Reading a nanobody interface on a Clostridia nuclease-like protein, one mutant at a time

The starting design is a nanobody of 121 residues, and it sits on its target with two of its loops doing most of the work. The target is a Phage-Barnase-EndoU-ColicinE5/D-RelE like nuclease 3 domain-containing protein from Clostridia. Everything here, the structures as well as the binding outcomes, is computed; none of it has been measured. Residue numbers simply count along each chain and do not follow an antibody scheme.

Target sequence: MFDDGLKFVSIGRIRQDIIDSIIEKYPEFTDILSADTEILFWKDRVKHTERHRKDFVSNEEYELCFEQIPVIIQNPEFISIHPNKDSISFICRFTDHISVAVRLSTDGRLAYRTMYPLRESQLYNYIKQGRAWKV

Starting design: EVQLVESGGGTVQPGGSLRLSCEVSGTVSGDASYGWDRQAPGKQRELVATIFSDGGTYYADSVKGRFAISRDKDKNTVYLEMNNLKPEDTAVYYCDVWYIDSDDGDWDESWGQGTQVTVSS

Structure prediction before any mutation:
Amino acid sequence: MFDDGLKFVSIGRIRQDIIDSIIEKYPEFTDILSADTEILFWKDRVKHTERHRKDFVSNEEYELCFEQIPVIIQNPEFISIHPNKDSISFICRFTDHISVAVRLSTDGRLAYRTMYPLRESQLYNYIKQGRAWKV
Amino acid sequence: EVQLVESGGGTVQPGGSLRLSCEVSGTVSGDASYGWDRQAPGKQRELVATIFSDGGTYYADSVKGRFAISRDKDKNTVYLEMNNLKPEDTAVYYCDVWYIDSDDGDWDESWGQGTQVTVSS
Repeated sequence: MFDDGLKFVSIGRIRQDIIDSIIEKYPEFTDILSADTEILFWKDRVKHTERHRKDFVSNEEYELCFEQIPVIIQNPEFISIHPNKDSISFICRFTDHISVAVRLSTDGRLAYRTMYPLRESQLYNYIKQGRAWKV
Repeated sequence: EVQLVESGGGTVQPGGSLRLSCEVSGTVSGDASYGWDRQAPGKQRELVATIFSDGGTYYADSVKGRFAISRDKDKNTVYLEMNNLKPEDTAVYYCDVWYIDSDDGDWDESWGQGTQVTVSS
């Protein structure tokens, strides 16, 4: 990901159908979210993500999920919006459900935050509250 | 700083009952969930039960109908009522708290030292 000393890389964009599902639930994002906006992965987030390595079933699972971050963003099973409306989570099932959190700035910029295994009870609760939904 | 101290473990015969307690000291700001996990020797830790900030609950399939989680906010204590205990419930039971850190939307978690539950005929 950072083989050439780059400070950041693009890890993709949010698909339009996912944006449409978010706007349906949160109309206030209509003028903020765009399928043209790149999600930036800043290099300092690699070390920040490492704090959750111990929470994965194995180092191998951690490394797999880390390499799959762009794929998770493109093909999430669930989407979740943080109550503060400043984070979008892309959730896929591996051994556990894995959440990739992306910060949404008030001006529409998108930046990778972190990745962690989401507990089944938390996913259940998020769905019950309408905070998460299948896409 | 949050600390969790479990108590109430012991040895019971199959079909018996136990009540686990978890005293929580310190302050957890925001929307927090409390729970119990267990770990049998040589096995992975597994979720048992969770109680959410709104009082809702979640149970693993293996314990539904037999276990009940509750919380006393005044005593800052989480309970697990375990009924109709089976040999496969033998494990160390850990209390935990899970919450979203306001910094970067990340989460944090604290665990107790655990309490042993043994179900033997």

In the starting model, CDR2 lies along a target helix: Thr50, Phe52 and Tyr58 of the binder meet Glu120, Ser121, Tyr124 and Asn125 of the target. CDR3 crosses to a second helix and a neighboring strand, where the binder's Asp106 reaches target His48, Arg51 and His52, and its Trp107 lies against target His52, Asp55 and Tyr116. Target Arg119 is ringed by acids, forming salt bridges with the binder's Asp37, Asp96 and Glu109. Each mutant below is compared with the reference, meaning the best design so far.

The first mutant has three edits in CDR3: leucine in place of Ile100, leucine in place of Gly105 and aspartate in place of Trp107. Ile100 lightly meets target His82, Tyr126 and Arg131, Gly105 grazes target Arg113, and Trp107 has the contacts described above. Computed binding goes down steeply, and the reference stays. The model finds no reliable placement, so there are no new contacts to read. One plausible factor is that aspartate gives up a broad aromatic surface and brings a negative charge near target Asp55, but the three edits cannot be separated.

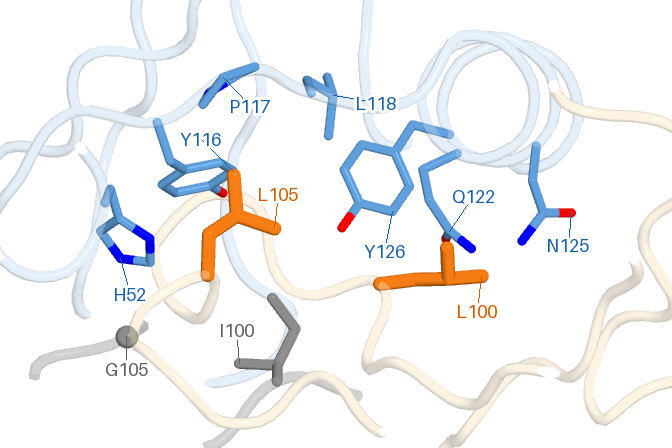
Leucine in place of Ile100 and of Gly105, laid onto the earlier design's pose, with old side chains gray, new ones orange and target residues, including Tyr116, Leu118 and Tyr126, blue. Dashes in these pictures mark polar contacts in a single prediction; the text follows the consensus of the predictions, so the two can differ.

The second mutant puts glutamate in place of Asp54, leucine in place of Ile100 and asparagine in place of Asp104. Asp54 is a CDR2 residue just within reach of target Gln129; Asp104 hydrogen-bonds through its backbone to target Arg113. Again there is a large drop in computed binding, and the reference is kept. With no dependable pose, the cause stays open. Asparagine does remove a negative charge beside a basic residue, which may contribute.

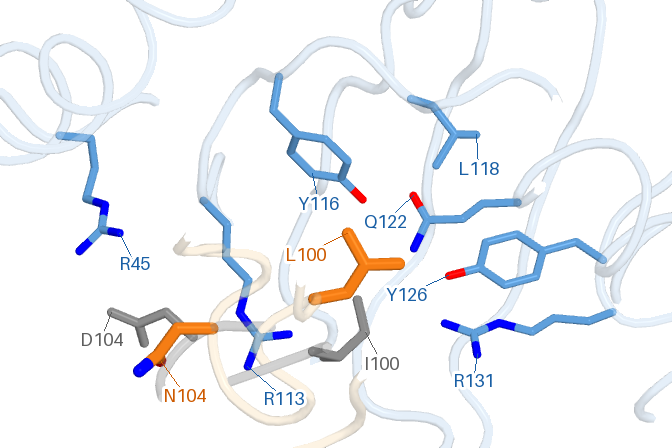
Leucine in place of Ile100 and asparagine in place of Asp104, with target Arg113, Tyr116 and Tyr126 among the residues drawn.

Now take leucine in place of Asp54 together with glutamine in place of Gly105. Both old residues make only marginal contacts, with target Gln129 and Arg113 respectively. Computed binding goes down, plainly though not as severely as before, and the reference does not change. The model cannot settle on a pose, and such slight starting contacts do not explain the loss.

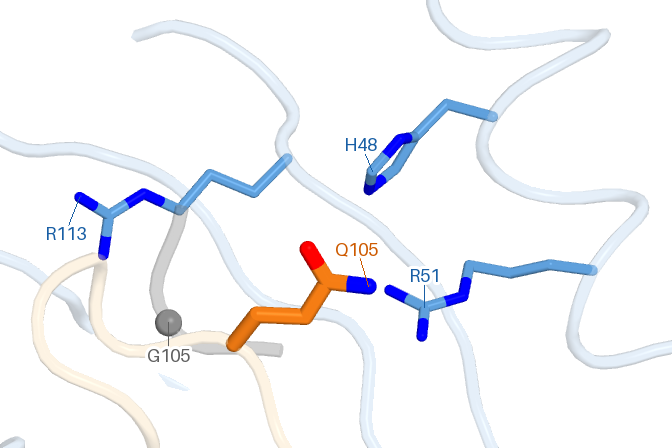
Glutamine in place of Gly105, laid onto the earlier design's pose, near target His48, Arg51 and Arg113.

Another mutant pairs arginine in place of Asp104 with aspartate in place of Trp107. The first edit sits by target Arg113, the second among target His52, Asp55 and Tyr116. Down goes computed binding, by a large margin, so the reference stands. No credible pose emerges. Both edits plausibly set like charges against each other, arginine near Arg113 and aspartate near Asp55, though their shares of the loss are unknown.

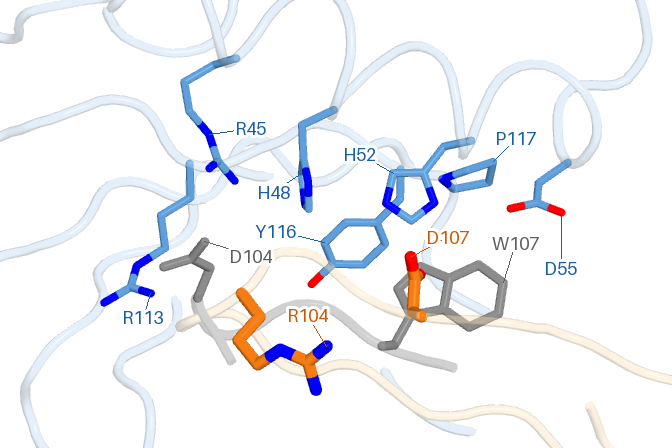
Aspartate in place of Trp107 and arginine in place of Asp104, near target Asp55, Arg113 and Tyr116.

The next mutant carries a single edit: tyrosine in place of Glu109, the CDR3 residue that forms a salt bridge with target Arg119. Computed binding goes up, and this mutant becomes the reference. Tyr109 now hydrogen-bonds to target Lys54 and Asp55 and rests against Asp55, while Trp107 gains contact with target Gln122 and Tyr126. Asp37 and Asp96 still hold Arg119, so the third acid was perhaps dispensable.

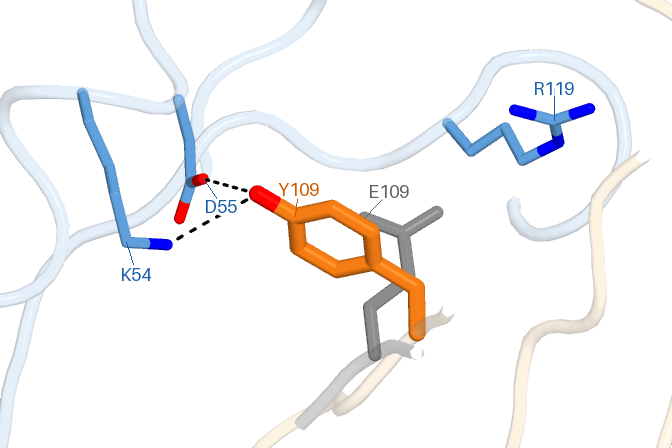
Tyrosine in place of Glu109, with target Lys54, Asp55 and Arg119.

On that reference, three edits come together: serine in place of Gly30, phenylalanine in place of Trp98 and leucine in place of Asp108. Trp98 lies against target Arg119; Gly30 and Asp108 have no steady target contact. Computed binding goes up by a large step, and the reference moves to this mutant. The binder shifts on the target. Phe98 meets target Tyr116, Leu118 and Gln122, Leu108 lightly touches target Arg51 and His52, and the binder's Asp101 and Asp104 both form salt bridges with Arg51. A smaller ring may fit better beside Tyr116 and Leu118, but the gain belongs to the set.

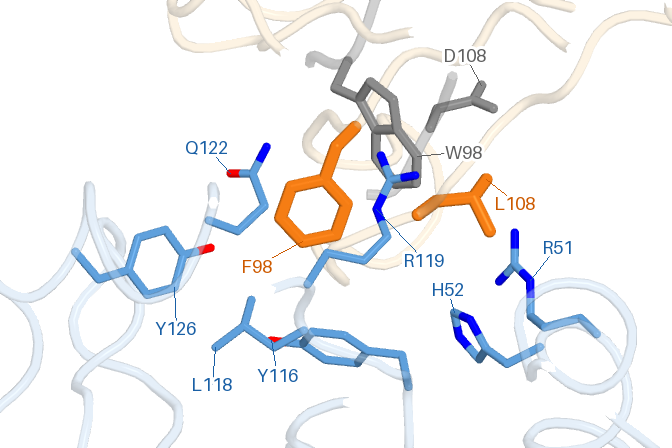
Phenylalanine in place of Trp98 and leucine in place of Asp108, with target Arg51, Tyr116, Leu118 and Gln122 among the residues drawn.

The following mutant has leucine in place of Tyr58, tryptophan in place of Phe98 and glutamate in place of Asp106. Tyr58 lies over target Glu120, Ser121 and Tyr124, and Phe98 has its newly formed contacts. Asp106 hydrogen-bonds to target His48, forms a salt bridge with Arg113 and touches Thr114. The result is a steep fall in computed binding; the reference holds. No pose can be trusted here. Leucine lacks both the ring and the hydroxyl of Tyr58, a possible factor among three.

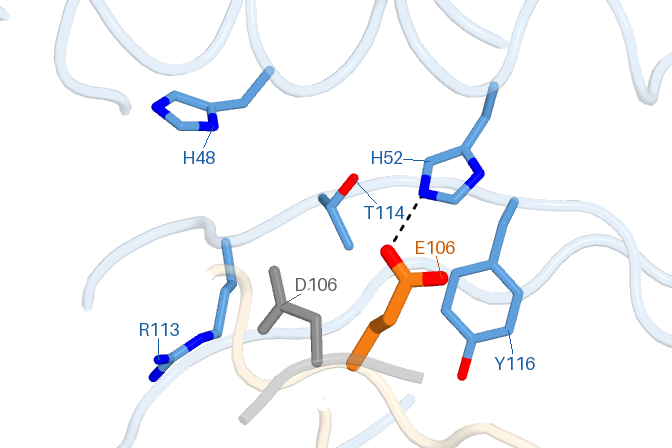
Glutamate in place of Asp106, with target His48, His52, Arg113, Thr114 and Tyr116.

Isoleucine in place of Phe98 is tested alone. The phenylalanine rests against target Tyr116, Leu118 and Gln122. For this one edit, computed binding goes down a long way, and the reference remains. Ile98 contacts target Arg119 instead. Asp101 loses its salt bridge with target Arg51, though Asp106 gains one there, and Trp107 leaves target Pro83. Isoleucine is greasy but not aromatic, which suggests that the ring matters here.

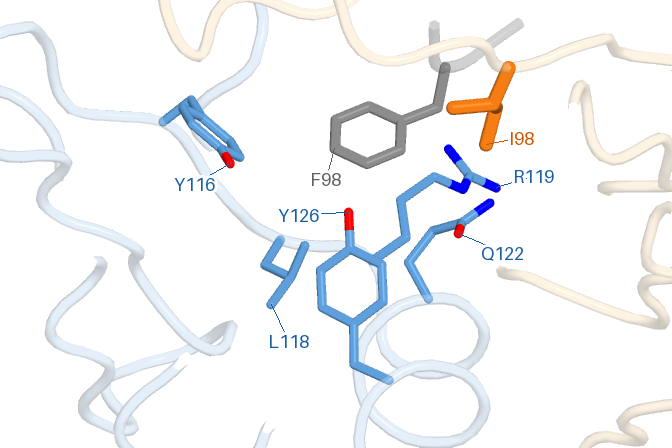
Isoleucine in place of Phe98, near target Tyr116, Leu118, Arg119, Gln122 and Tyr126.

Two CDR3 edits follow: serine in place of Asp103, which has no steady target contact, and glutamate in place of Asp106, which works on target His48, Arg113 and Thr114. Computed binding goes up, and this mutant is the new reference. Glu106 forms salt bridges with target Arg45, Arg51 and Arg113 and keeps its hydrogen bond to His48. The longer acid probably reaches more of this basic cluster, although serine at 103 was never tested apart from it.

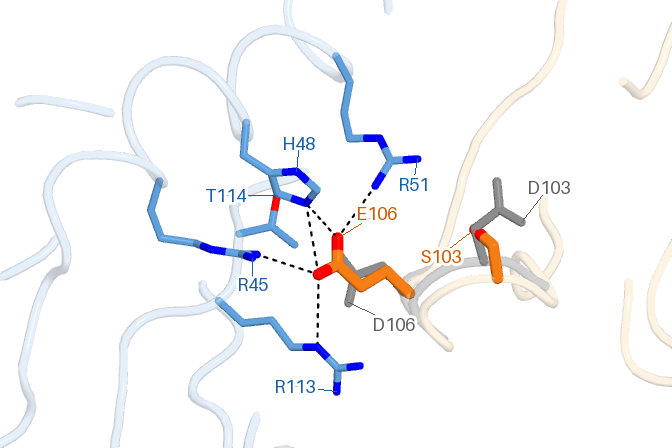
Glutamate in place of Asp106 and serine in place of Asp103, with target Arg45, His48, Arg51, Arg113 and Thr114.

Leucine in place of Tyr58 returns, now with histidine in place of Phe98. In this reference Tyr58 also hydrogen-bonds to target Glu120, and Phe98 keeps its place by Tyr116, Leu118 and Gln122. Computed binding goes down sharply, leaving the reference as it was. The model offers no firm pose. Histidine is a more polar ring than phenylalanine and may suit the spot by Leu118 less well, but the Tyr58 edit could equally be responsible.

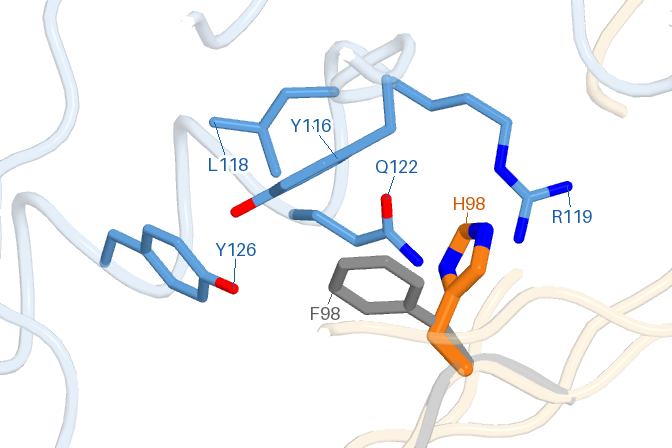
Histidine in place of Phe98, laid onto the earlier design's pose, near target Tyr116, Leu118 and Gln122.

Another pair places aspartate at Tyr58 and alanine at Gly105. Tyr58 keeps the contacts just described, and Gly105 hydrogen-bonds through its backbone to target His82. Computed binding goes down, again by a lot, and the reference is unchanged. Without a usable pose, the likeliest inference is that aspartate loses the ring and adds a negative charge near target Glu120; alanine's share is unknown.

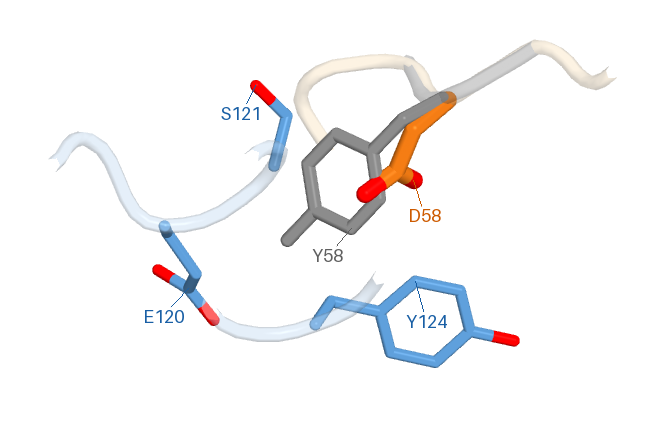
Aspartate in place of Tyr58, laid onto the earlier design's pose, with target Glu120, Ser121 and Tyr124.

Isoleucine in place of Glu106 is a single edit at the residue bridging target Arg45, Arg51 and Arg113. Its cost is large: computed binding goes down, and the reference stays put. Ile106 still touches target His48, His52 and Thr114, but all three salt bridges vanish. A neutral side chain cannot answer those positive charges, which probably accounts for much of the loss.

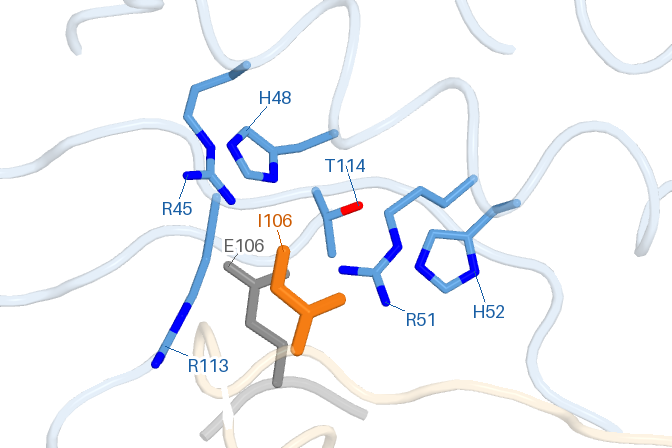
Isoleucine in place of Glu106, with target Arg45, His48, Arg51 and Arg113 among the residues drawn.

Next come arginine in place of Tyr58 and serine in place of Gly105, at the positions that meet target Glu120 and His82. Computed binding goes down steeply, and the reference carries on. No convincing pose is found. Arginine could in principle pair with Glu120, so charge alone does not explain Tyr58; the lost aromatic ring is a better guess, with the serine edit a second suspect.

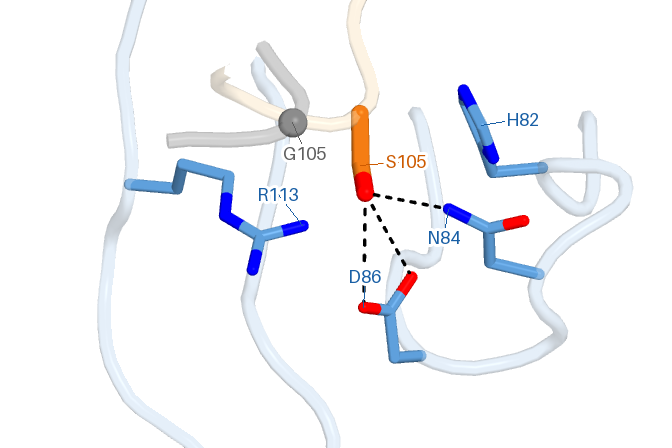
Serine in place of Gly105, with target His82, Asn84, Asp86 and Arg113.

This mutant changes three acids: asparagine for Asp31, glycine for Asp101 and glutamate for Asp104. Asp31 only brushes target Pro83, while Asp101 and Asp104 each form a salt bridge with target Arg51. Computed binding goes down heavily, so the reference is retained. The pose shifts, and both salt bridges disappear: Gly101 makes a backbone hydrogen bond to target His82, and Glu104 just reaches Arg113. Losing two charge pairs on Arg51 is a reasonable explanation, but it cannot be pinned on one edit.

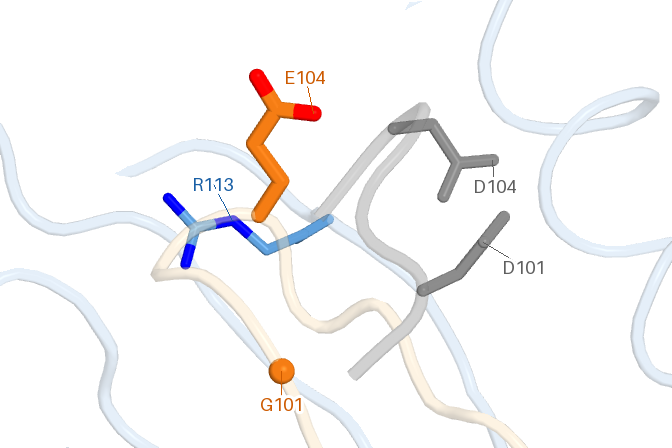
Glutamate in place of Asp104 and glycine in place of Asp101, with the old binder laid onto the new pose and target Arg113 drawn.

Three acidic edits arrive together: glutamate in place of Phe98, aspartate in place of Glu106 and glutamate in place of Tyr109. Tyr109 in this reference touches target Asp55, Pro117, Arg119 and Gln122, with hydrogen bonds to Gln122 and the backbone of Pro117. Computed binding goes down by a wide margin, and the reference survives. Glu98 and Glu109 both form salt bridges with Arg119, and Asp106 keeps one with Arg51 but none with Arg45 or Arg113. The new charge pairs seemingly do not repay the loss of two aromatic residues.

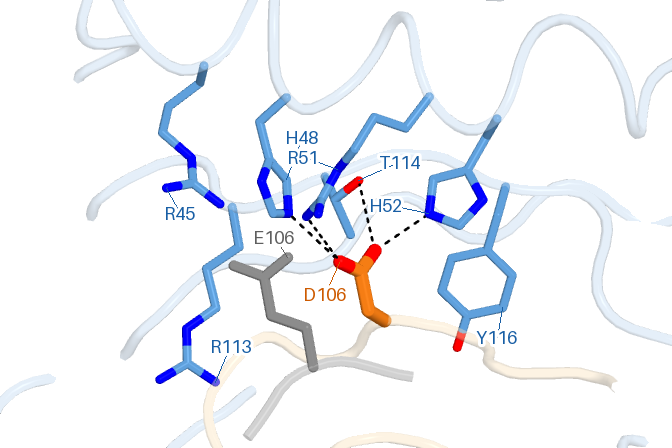
Aspartate in place of Glu106, with target Arg45, His48, Arg51, His52 and Arg113 among the residues drawn.

In one more mutant, leucine replaces Thr50, and phenylalanine replaces both Tyr58 and Tyr109. Thr50 hydrogen-bonds to target Ser121, Tyr58 to Glu120, and Tyr109 to Gln122 and the Pro117 backbone. Computed binding goes down, with a large loss, and the reference is not displaced. No sound pose is available. All three edits remove a hydroxyl, so lost hydrogen bonds are a fair inference, shared among them.

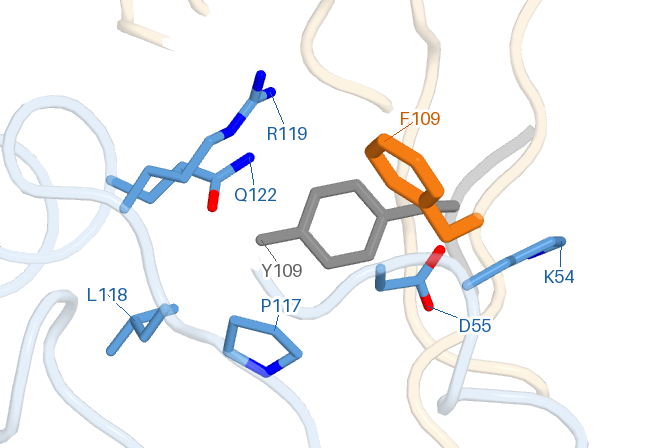
Phenylalanine in place of Tyr109, laid onto the earlier design's pose, with target Asp55, Pro117, Arg119 and Gln122 among the residues drawn.

The best design overall is therefore the mutant that introduced Ser103 and Glu106, which also carries Ser30, Phe98, Leu108 and Tyr109. Its computed binding is far above that of the starting design, and its interface is modelled with confidence.

Final design: EVQLVESGGGTVQPGGSLRLSCEVSGTVSSDASYGWDRQAPGKQRELVATIFSDGGTYYADSVKGRFAISRDKDKNTVYLEMNNLKPEDTAVYYCDVFYIDSSDGEWLYSWGQGTQVTVSS

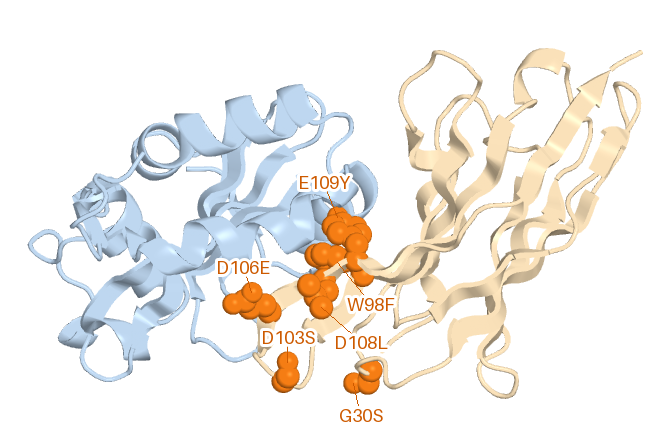
The whole final complex, target pale blue and binder pale orange, with the side chains that differ from the start as orange spheres.

What does this target want from a binder? The predictions favor acids facing its arginines. Glutamate at 106 serves Arg45, Arg51 and Arg113, and isoleucine there is costly on its own. Asp101 and Asp104 pair with Arg51, and Asp37 and Asp96 with Arg119; edits at 101 and 104 were only tried in company, and 37 and 96 were never changed. More acid is not always better: at 109, tyrosine alone improves on glutamate.

Aromatic residues are favored between the charges. Position 98 suits phenylalanine, beside Tyr116 and Leu118, and isoleucine alone fails there. Tyr58 appears to need both ring and hydroxyl, since leucine, aspartate, arginine and phenylalanine all coincide with large losses, though always alongside other edits. Trp107 is best left alone, as aspartate there accompanies two steep falls. Gly105 is also best kept: leucine, glutamine, alanine and serine each appear only in mutants that lose, never in isolation. The predictions advise against greasy residues facing the arginines, positive charge beside Arg113, and trading the aromatic contacts for extra acids.